The target, a phage tail protein from Clostridia or possibly one domain of it, has this sequence: MAVYFGTNKVLDNGVAGTSLVLGHADTHSANGTDPITPESIGAAPTQHTHTYAAVPTVQTVTIPVSGWTSYSFGCTQTVSVTGMRGTSLVIVTAHPDSYDPYMAARVRCTVQGWEALTFSSRRIPSEDLMVNVMILG

The starting design is a 68-residue minibinder: LSEKEKKKYMQQMQQQPDQAFSQFERSLNQGGSSDDPSDEEIDQFFQSFAKAAARQNPDARVNFFDRA

Computed backbone of the complex, before any changes:
């Protein structure tokens, strides 16, 4: 036997799963009569994590013309670089404003270490150089 | 440079890198090299110098990324 409100069936004593209520979200809450958890429906839990690569850091570092140590073949300079380690993965490029004097002096980044980079060159550059240093990890 | 001279300079770089660097360059110039060595010669010498310098500092590593 079914009970109707107008054309809506609101009660049925012989049929399991017949709904009597529009909207019943509180029955599915954690303290309700029929809880639904994220796990029960295959959803992600409220707290979850993802594994990401470390964020690269980028610095502009100045190599002053006054800081080169000259030898008969070439020059070297060690400059401070925050966060640098001997084990770091690093990319060094000449800043666009320094590209010509960097290339003319034939500069290379040759050594990396604790908080420092060493540059070698064939000759003293004509001006202070700027380089972009990217530490990837 | 003879192979004996190359070995001598590489051994000196392990002990006194700044002095070995100057001696190696003078040997290249005395061998009739141009006043500006090739990029390959520069890279080889700088790599050898950097290896010797890094060997003397346990926190240092050789770094030879591309030119500029």
């Amino acid at each position: 036997m079914a009970v109707y409100f107008g054309t809506n069936k609101v009660l049925d004593n012989g049929v399991a799963g017949t709904s009597l209520v529009l909207g019943h979200a509180d029955t599915h809450s954690a303290n309700g009569t029929d809880p639904i958890t994220p796990e029960s429906i295959g959803a992600a839990p409220t707290q979850h994590t993802h594994t990401y690569a470390a964020v690269p850091t980028v610095q502009t570092v100045t190599i002053p013309v006054s800081g080169w140590t000259s030898y008969s073949f070439g020059c070297t300079q060690t400059v401070s670089v925050t966060g640098m380690r001997g084990t770091s993965l690093v990319i060094v490029t000449a800043h666009p404003d320094s590209y010509d004097p960097y290339m003319a002096a034939r500069v290379r980044c040759t050594v990396q270490g604790w908080e420092a980079l060493t540059f070698s060159s064939r000759r003293i550059p004509s001006e202070d150089l700027m380089v972009n240093v990217m530490i990837l990890g | 440079l003879s192979e004996k001279e190359k070995k001598k300079y590489m051994q000196q770089m392990q002990q006194q890198p700044d002095q070995a660097f100057s001696q190696f360059e003078r040997s290249l110039n005395q061998g009739g090299s141009s006043d500006d060595p090739s990029d390959e010669e520069i890279d080889q010498f700088f790599q050898s110098f950097a290896k010797a310098a890094a060997r003397q500092n346990p926190d240092a590593r050789v770094n030879f990324f591309d030119r500029a």

The target site consists mostly of strands, including Thr76 to Ser80, Arg108 to Gly113 and Ala116 to Ser121. Its loops contribute the aromatic Phe73 and Trp114 and the positively charged Arg106 and Arg122. However plausible, all structures and binding effects here are computed, not measured.

The first trial puts leucine in place of Ala60 in a binder loop, and predicted affinity decreases. Neither design docks reliably, so no contact explains the drop. The starting design remains the parent sequence, the best so far and the base for further swaps.

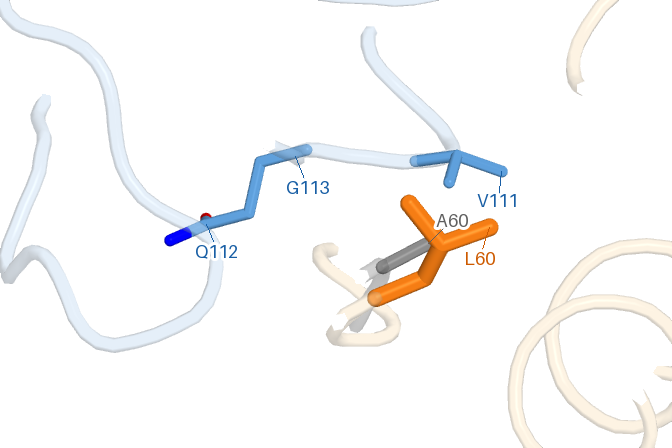
Leucine (orange) in place of Ala60 (gray), with target Val111, Gln112 and Gly113 (blue). The close-ups each come from a single predicted structure, whose polar contacts are dashed; the discussion ignores those that don't recur across predictions.

Trial 2 combines glutamate in place of Ser38 and glutamine in place of Arg67, both in loops, with glutamine in place of Asp43 in helix 2. It scores below the parent sequence and is dropped. The binder's placement is still uncertain, leaving the cause open.

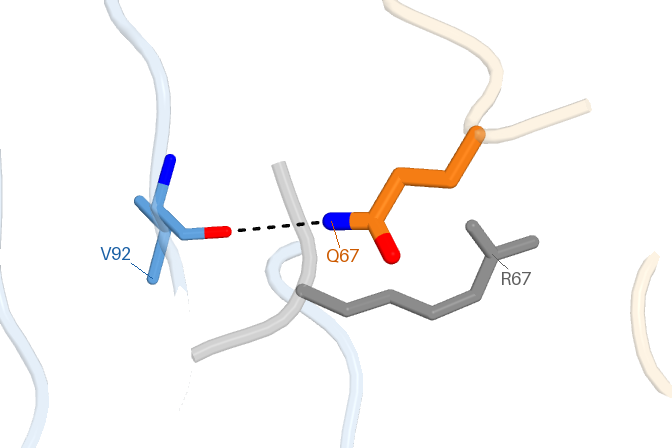
Glutamine in place of Arg67, with target Val92.

Trial 3 introduces valine in place of Pro17 and glutamine in place of Asp18 in helix 1, plus isoleucine in place of Asn63 in a loop. Predicted affinity increases. A well-defined complex appears, with binder Val17 against target Thr76 and Thr118, and binder Ile63 along the target strand from Cys109 to Gln112. Binder Gln18 only grazes target Thr69 and Tyr71. Removing proline may steady the helix, and branched nonpolar side chains suit threonine methyl groups, but no swap can be credited alone. All three are kept.

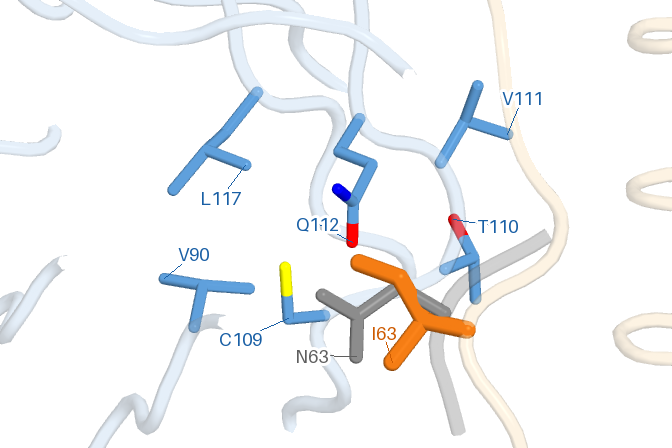
Isoleucine in place of Asn63, with target Val90 and Cys109 to Gln112.

In trial 4, methionine in place of Gln18, glutamine in place of Phe21 and leucine in place of Phe49 are predicted to weaken binding sharply. In the parent sequence, Phe21 of helix 1 rests on target Tyr71 and Thr76, and Phe49 of helix 2 on target Thr110. The variant has no dependable placement, possibly because both rings are gone, and is discarded.

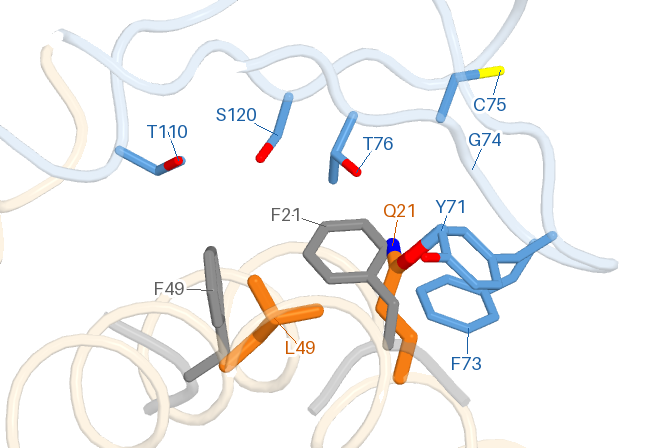
Glutamine in place of Phe21 and leucine in place of Phe49, with target Tyr71, Phe73, Thr76 and Thr110.

Trial 5, with glutamate in place of Phe21, asparagine in place of Asp39 and serine in place of Ala50, comes out behind in the prediction. Docking again becomes uncertain. Besides losing the ring at 21, the binder gives up the helix 2 charge that pairs Asp39 with target Arg106, and adds a hydroxyl where Ala50 meets target Thr110. Any of these could contribute, and none is kept.

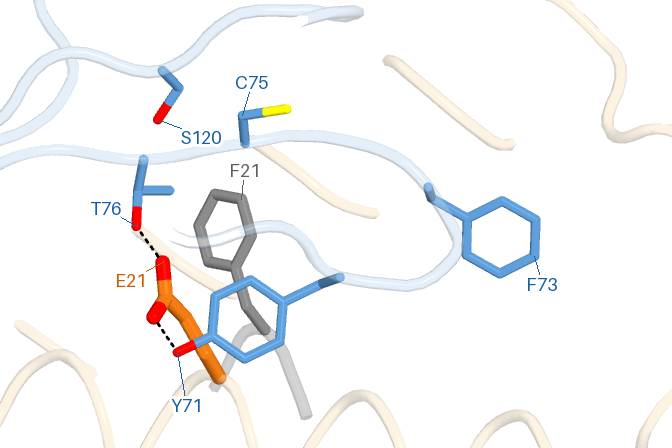
Glutamate in place of Phe21, with target Tyr71, Phe73 and Thr76.

Tyrosine in place of Phe21, lysine in place of Arg61 and lysine in place of Ile63 leave predicted affinity about the same in trial 6. The tyrosine still meets target Tyr71. In the binder loop, Lys61 keeps the backbone hydrogen bond to target Gln112, and Lys63 forms one to target Thr110. A hydrogen bond to target Gly86 is lost, while salt bridges to target Arg106 and Arg108 appear elsewhere. A retained ring and backbone pairing may explain the tolerance. The parent sequence stands.

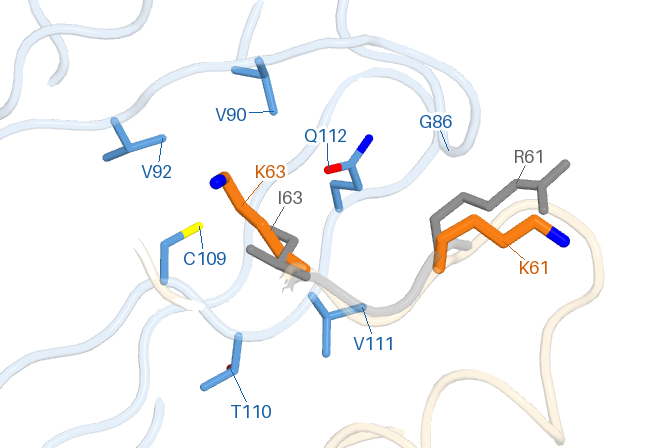
Lysines in place of Arg61 and Ile63, with target Gly86 and Cys109 to Gln112.

Trial 7 tests tyrosine in place of Phe49 alone and scores roughly level with the parent sequence. The ring's contact moves from target Thr110 to Val111, and binder Asp39 takes over from Asp36 in pairing with target Arg122. The added hydroxyl seems tolerated but is not adopted.

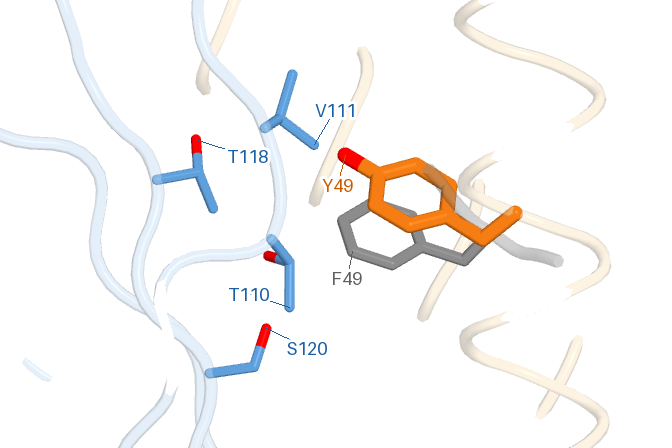
Tyrosine in place of Phe49, with target Thr110 and Val111.

Trial 8 brings leucine in place of Phe46, asparagine in place of Asp59 and valine in place of Ile63, with little change in predicted binding. In helix 2, Phe46 spans target Arg108, Thr110, Ser120 and Ser121, whereas leucine reaches only Arg108. The valine just brushes target Cys109. The binder shifts and its Asp39 pairs with target Arg122, perhaps offsetting the thinner packing. The swaps are set aside.

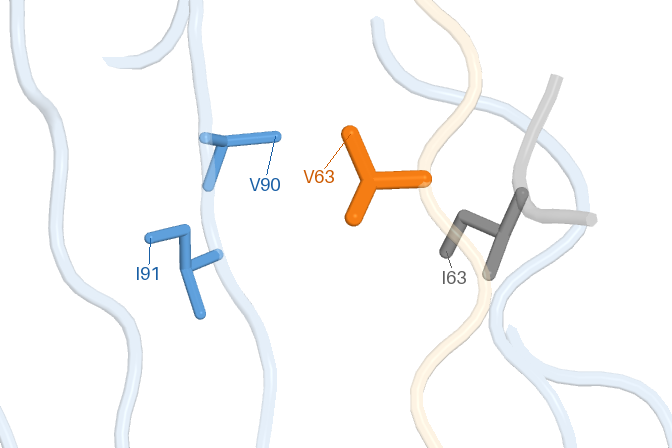
Valine in place of Ile63, with target Val90 and Ile91.

In trial 9, phenylalanine in place of Met10 in helix 1 is predicted to strengthen binding. The ring keeps methionine's contacts with target Thr78, Val79 and Ser80 and adds Ala116, suggesting that a broad, rigid side chain covers these strands better. The binder also shifts, reaching target Val3 and Phe5 but losing salt bridges to Arg106 and Arg122, so the gain may not be purely local. Phe10 joins the parent sequence.

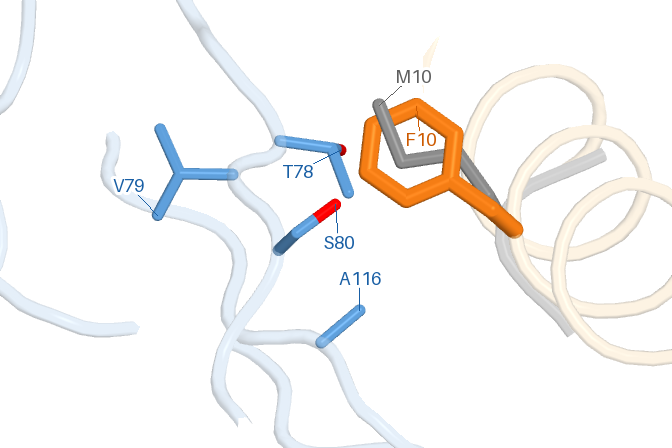
Phenylalanine in place of Met10, with target Thr78, Val79, Ser80 and Ala116.

Trial 10 has methionine in place of Phe49, proline in place of Val62 and glutamine in place of Ala68, and comes out ahead in the prediction. Methionine retains target Thr110 but gives up the ring's contacts with target Phe5, Val10 and Val111. Loop positions 62 and 68 make little or no contact before or after. Elsewhere, binder Phe21 gains target Cys75, binder Phe46 gains target Thr110, and binder Asp39 regains target Arg106, so the benefit may be indirect. All three swaps carry forward.

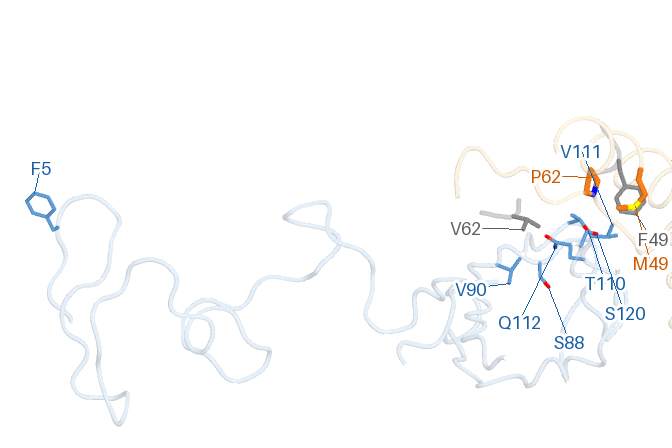
Methionine in place of Phe49 and proline in place of Val62, with target Phe5, Ser88, Thr110 and Val111.

With leucine in place of Glu25 in trial 11, predicted affinity decreases steeply. This helix 1 glutamate lies against target Tyr71, Ser72 and Phe73 and hydrogen bonds to both the backbone and side chain of Ser72. Leucine's side chain can make neither bond, which probably explains why the model no longer settles on a complex. Glu25 stays.

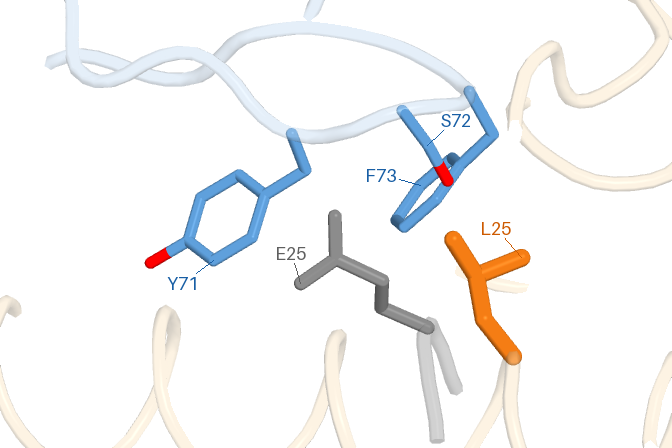
Leucine in place of Glu25, with target Tyr71, Ser72 and Phe73.

Trial 12 uses lysine in place of Met13, proline in place of Val17 and isoleucine in place of Ala60, and scores far below the parent sequence. Met13 of helix 1 nestles among target Val111, Gln112, Ala116, Leu117 and Thr118, where a charge may be costly to bury. Proline could also distort that helix. The variant cannot be placed reliably and is dropped, with no single cause isolated.

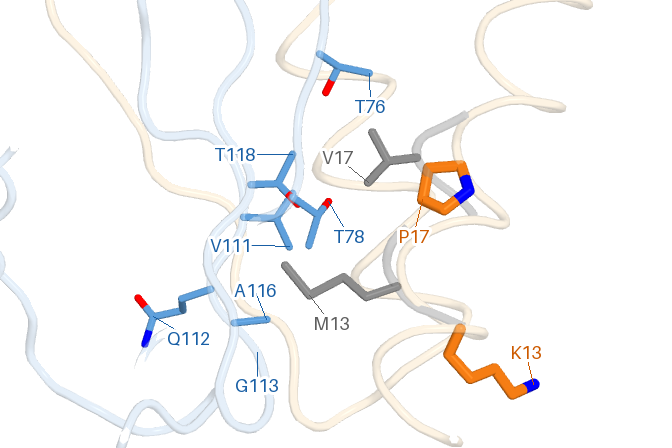
Lysine in place of Met13 and proline in place of Val17, with target Thr76, Val111, Ala116 and Thr118.

Methionine in place of Leu1, in trial 13, makes no appreciable difference to predicted binding. Either nonpolar side chain at the binder's tip leans on target Trp114, so they appear interchangeable. Leu1 remains.

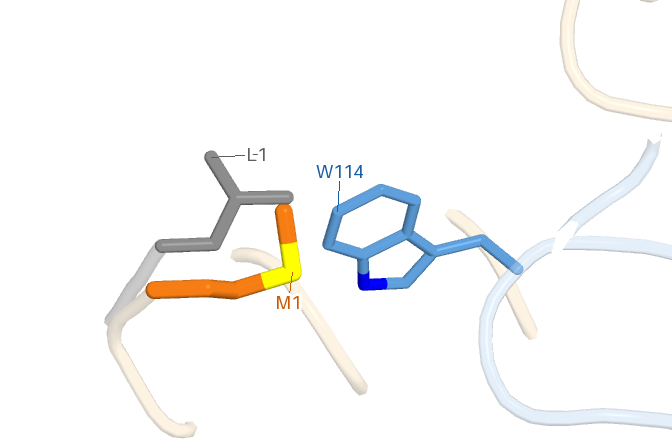
Methionine in place of Leu1, with target Trp114.

Trial 14, threonine in place of Met13, is predicted to diminish binding. Where methionine fits closely against target Val111, Ala116 and Thr118, threonine only skims them. This lone swap suggests that the position needs a long nonpolar side chain, and Met13 is retained.

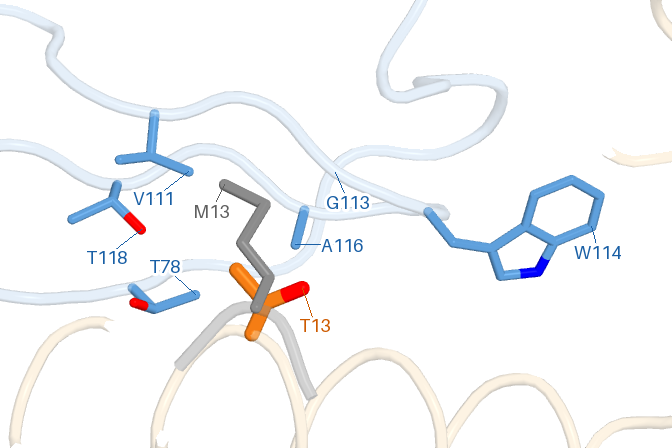
Threonine in place of Met13, with target Thr78, Val111, Ala116 and Thr118.

Predicted affinity holds about steady in trial 15, with proline in place of Lys6, methionine in place of Ile42 and threonine in place of Ile63. The proline loosens helix 1's contact with target Trp114, while the methionine in helix 2 preserves packing against target Phe73 and Arg122. The threonine covers less of the target strand but keeps the backbone bond to its Thr110 and adds a hydrogen bond to its Gln112, possibly an even trade. The parent sequence is unchanged.

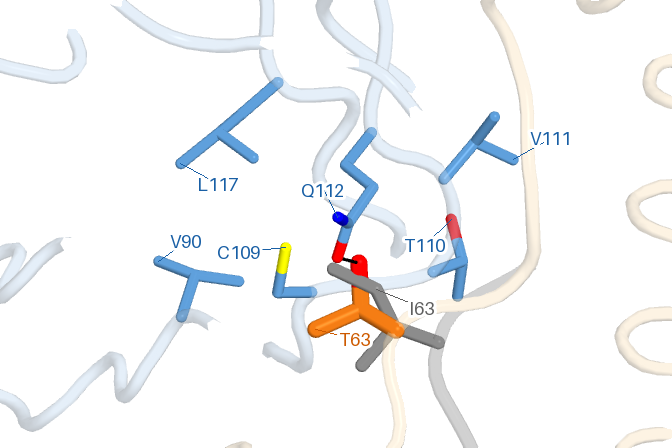
Threonine in place of Ile63, with target Cys109 to Gln112.

Trial 16 again puts leucine in place of Ala60 and scores above the parent sequence. Alanine only grazes target Gly86 and Val111 to Gly113, whereas leucine sits against Val111. That reach apparently outweighs losses elsewhere, at target Tyr71, Ser80 and Thr110. The same swap falls behind in trial 1, so its value seems to depend on an already positioned binder. Leu60 is kept.

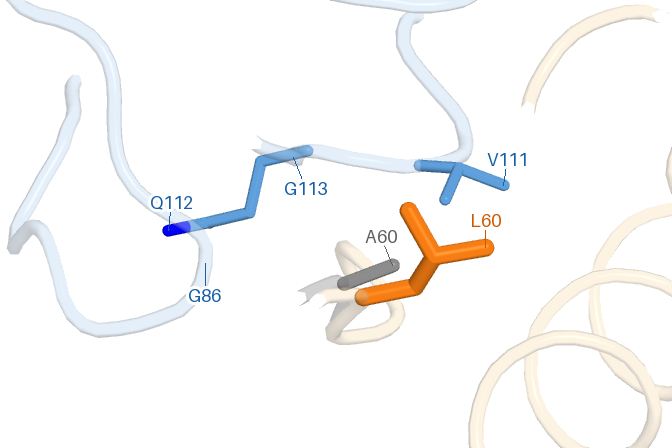
Leucine in place of Ala60, with target Gly86 and Val111 to Gly113.

In trial 17, leucine in place of Phe10, isoleucine in place of Val17 and leucine in place of Ile63 are predicted to weaken binding greatly. Binder position 10 trades target Thr78, Val79 and Ala116 for Ser80, and position 17 trades target Thr76 for Val111. Binder Leu63 keeps its backbone pairing, but Met13 loses target Thr118 and Asp39 loses target Arg122. Every swap stays nonpolar, which suggests that shape matters too, though their effects cannot be separated. None is kept.

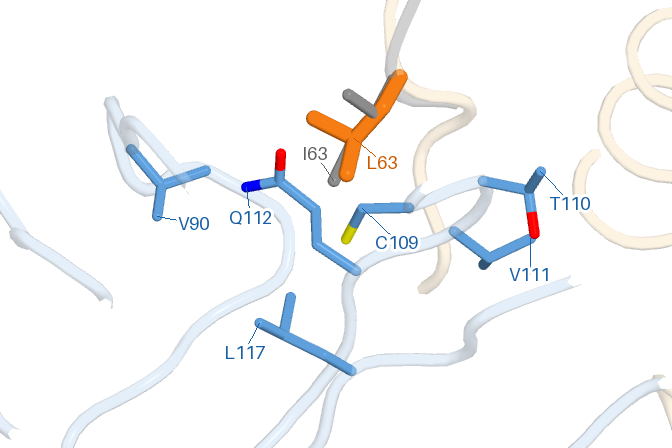
Leucine in place of Ile63, with target Val90 and Cys109 to Gln112.

The best design carries the swaps of trials 3, 9, 10 and 16, forms a confidently modelled interface and scores far above the start: LSEKEKKKYFQQMQQQVQQAFSQFERSLNQGGSSDDPSDEEIDQFFQSMAKAAARQNPDLRPIFFDRQ

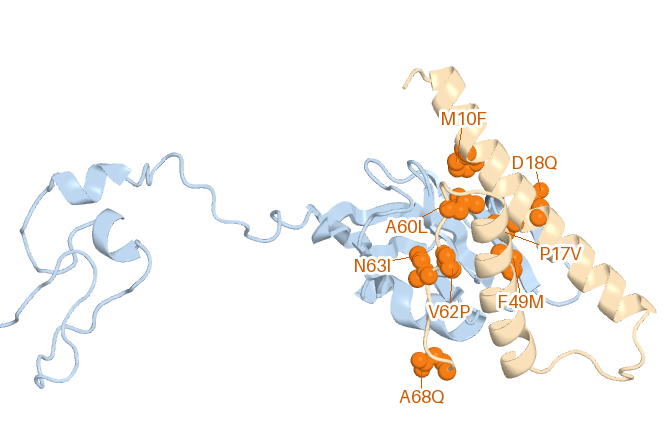
The final complex, with the target pale blue, the binder pale orange and side chains that differ from the start as orange spheres.

The predictions favor a binder helix that lays well-fitted nonpolar side chains across the target's strands: phenylalanine at 10, a long methionine at 13 and, on evidence from combined swaps only, valine at 17 and an aromatic ring at 21. Further along, they favor glutamate at 25 to hydrogen bond with target Ser72. In the final model, binder Phe21, Phe24, Leu28, Ile42 and Phe45 surround target Phe73, while binder Asp39 and Asp43 offer negative charge to target Arg106, Arg108 and Arg122. The binder loop pairs with target Gln112 and Thr110 through its backbone at 61 and 63, where side chains can vary, and benefits from leucine at 60 once the interface is established. The modelled outcomes argue against shortening Met13 or making Glu25 nonpolar. Less directly, they discourage charge at 13, proline at 17, nonaromatic polar residues at 21, and treating similar nonpolar side chains as interchangeable in the middle of the interface.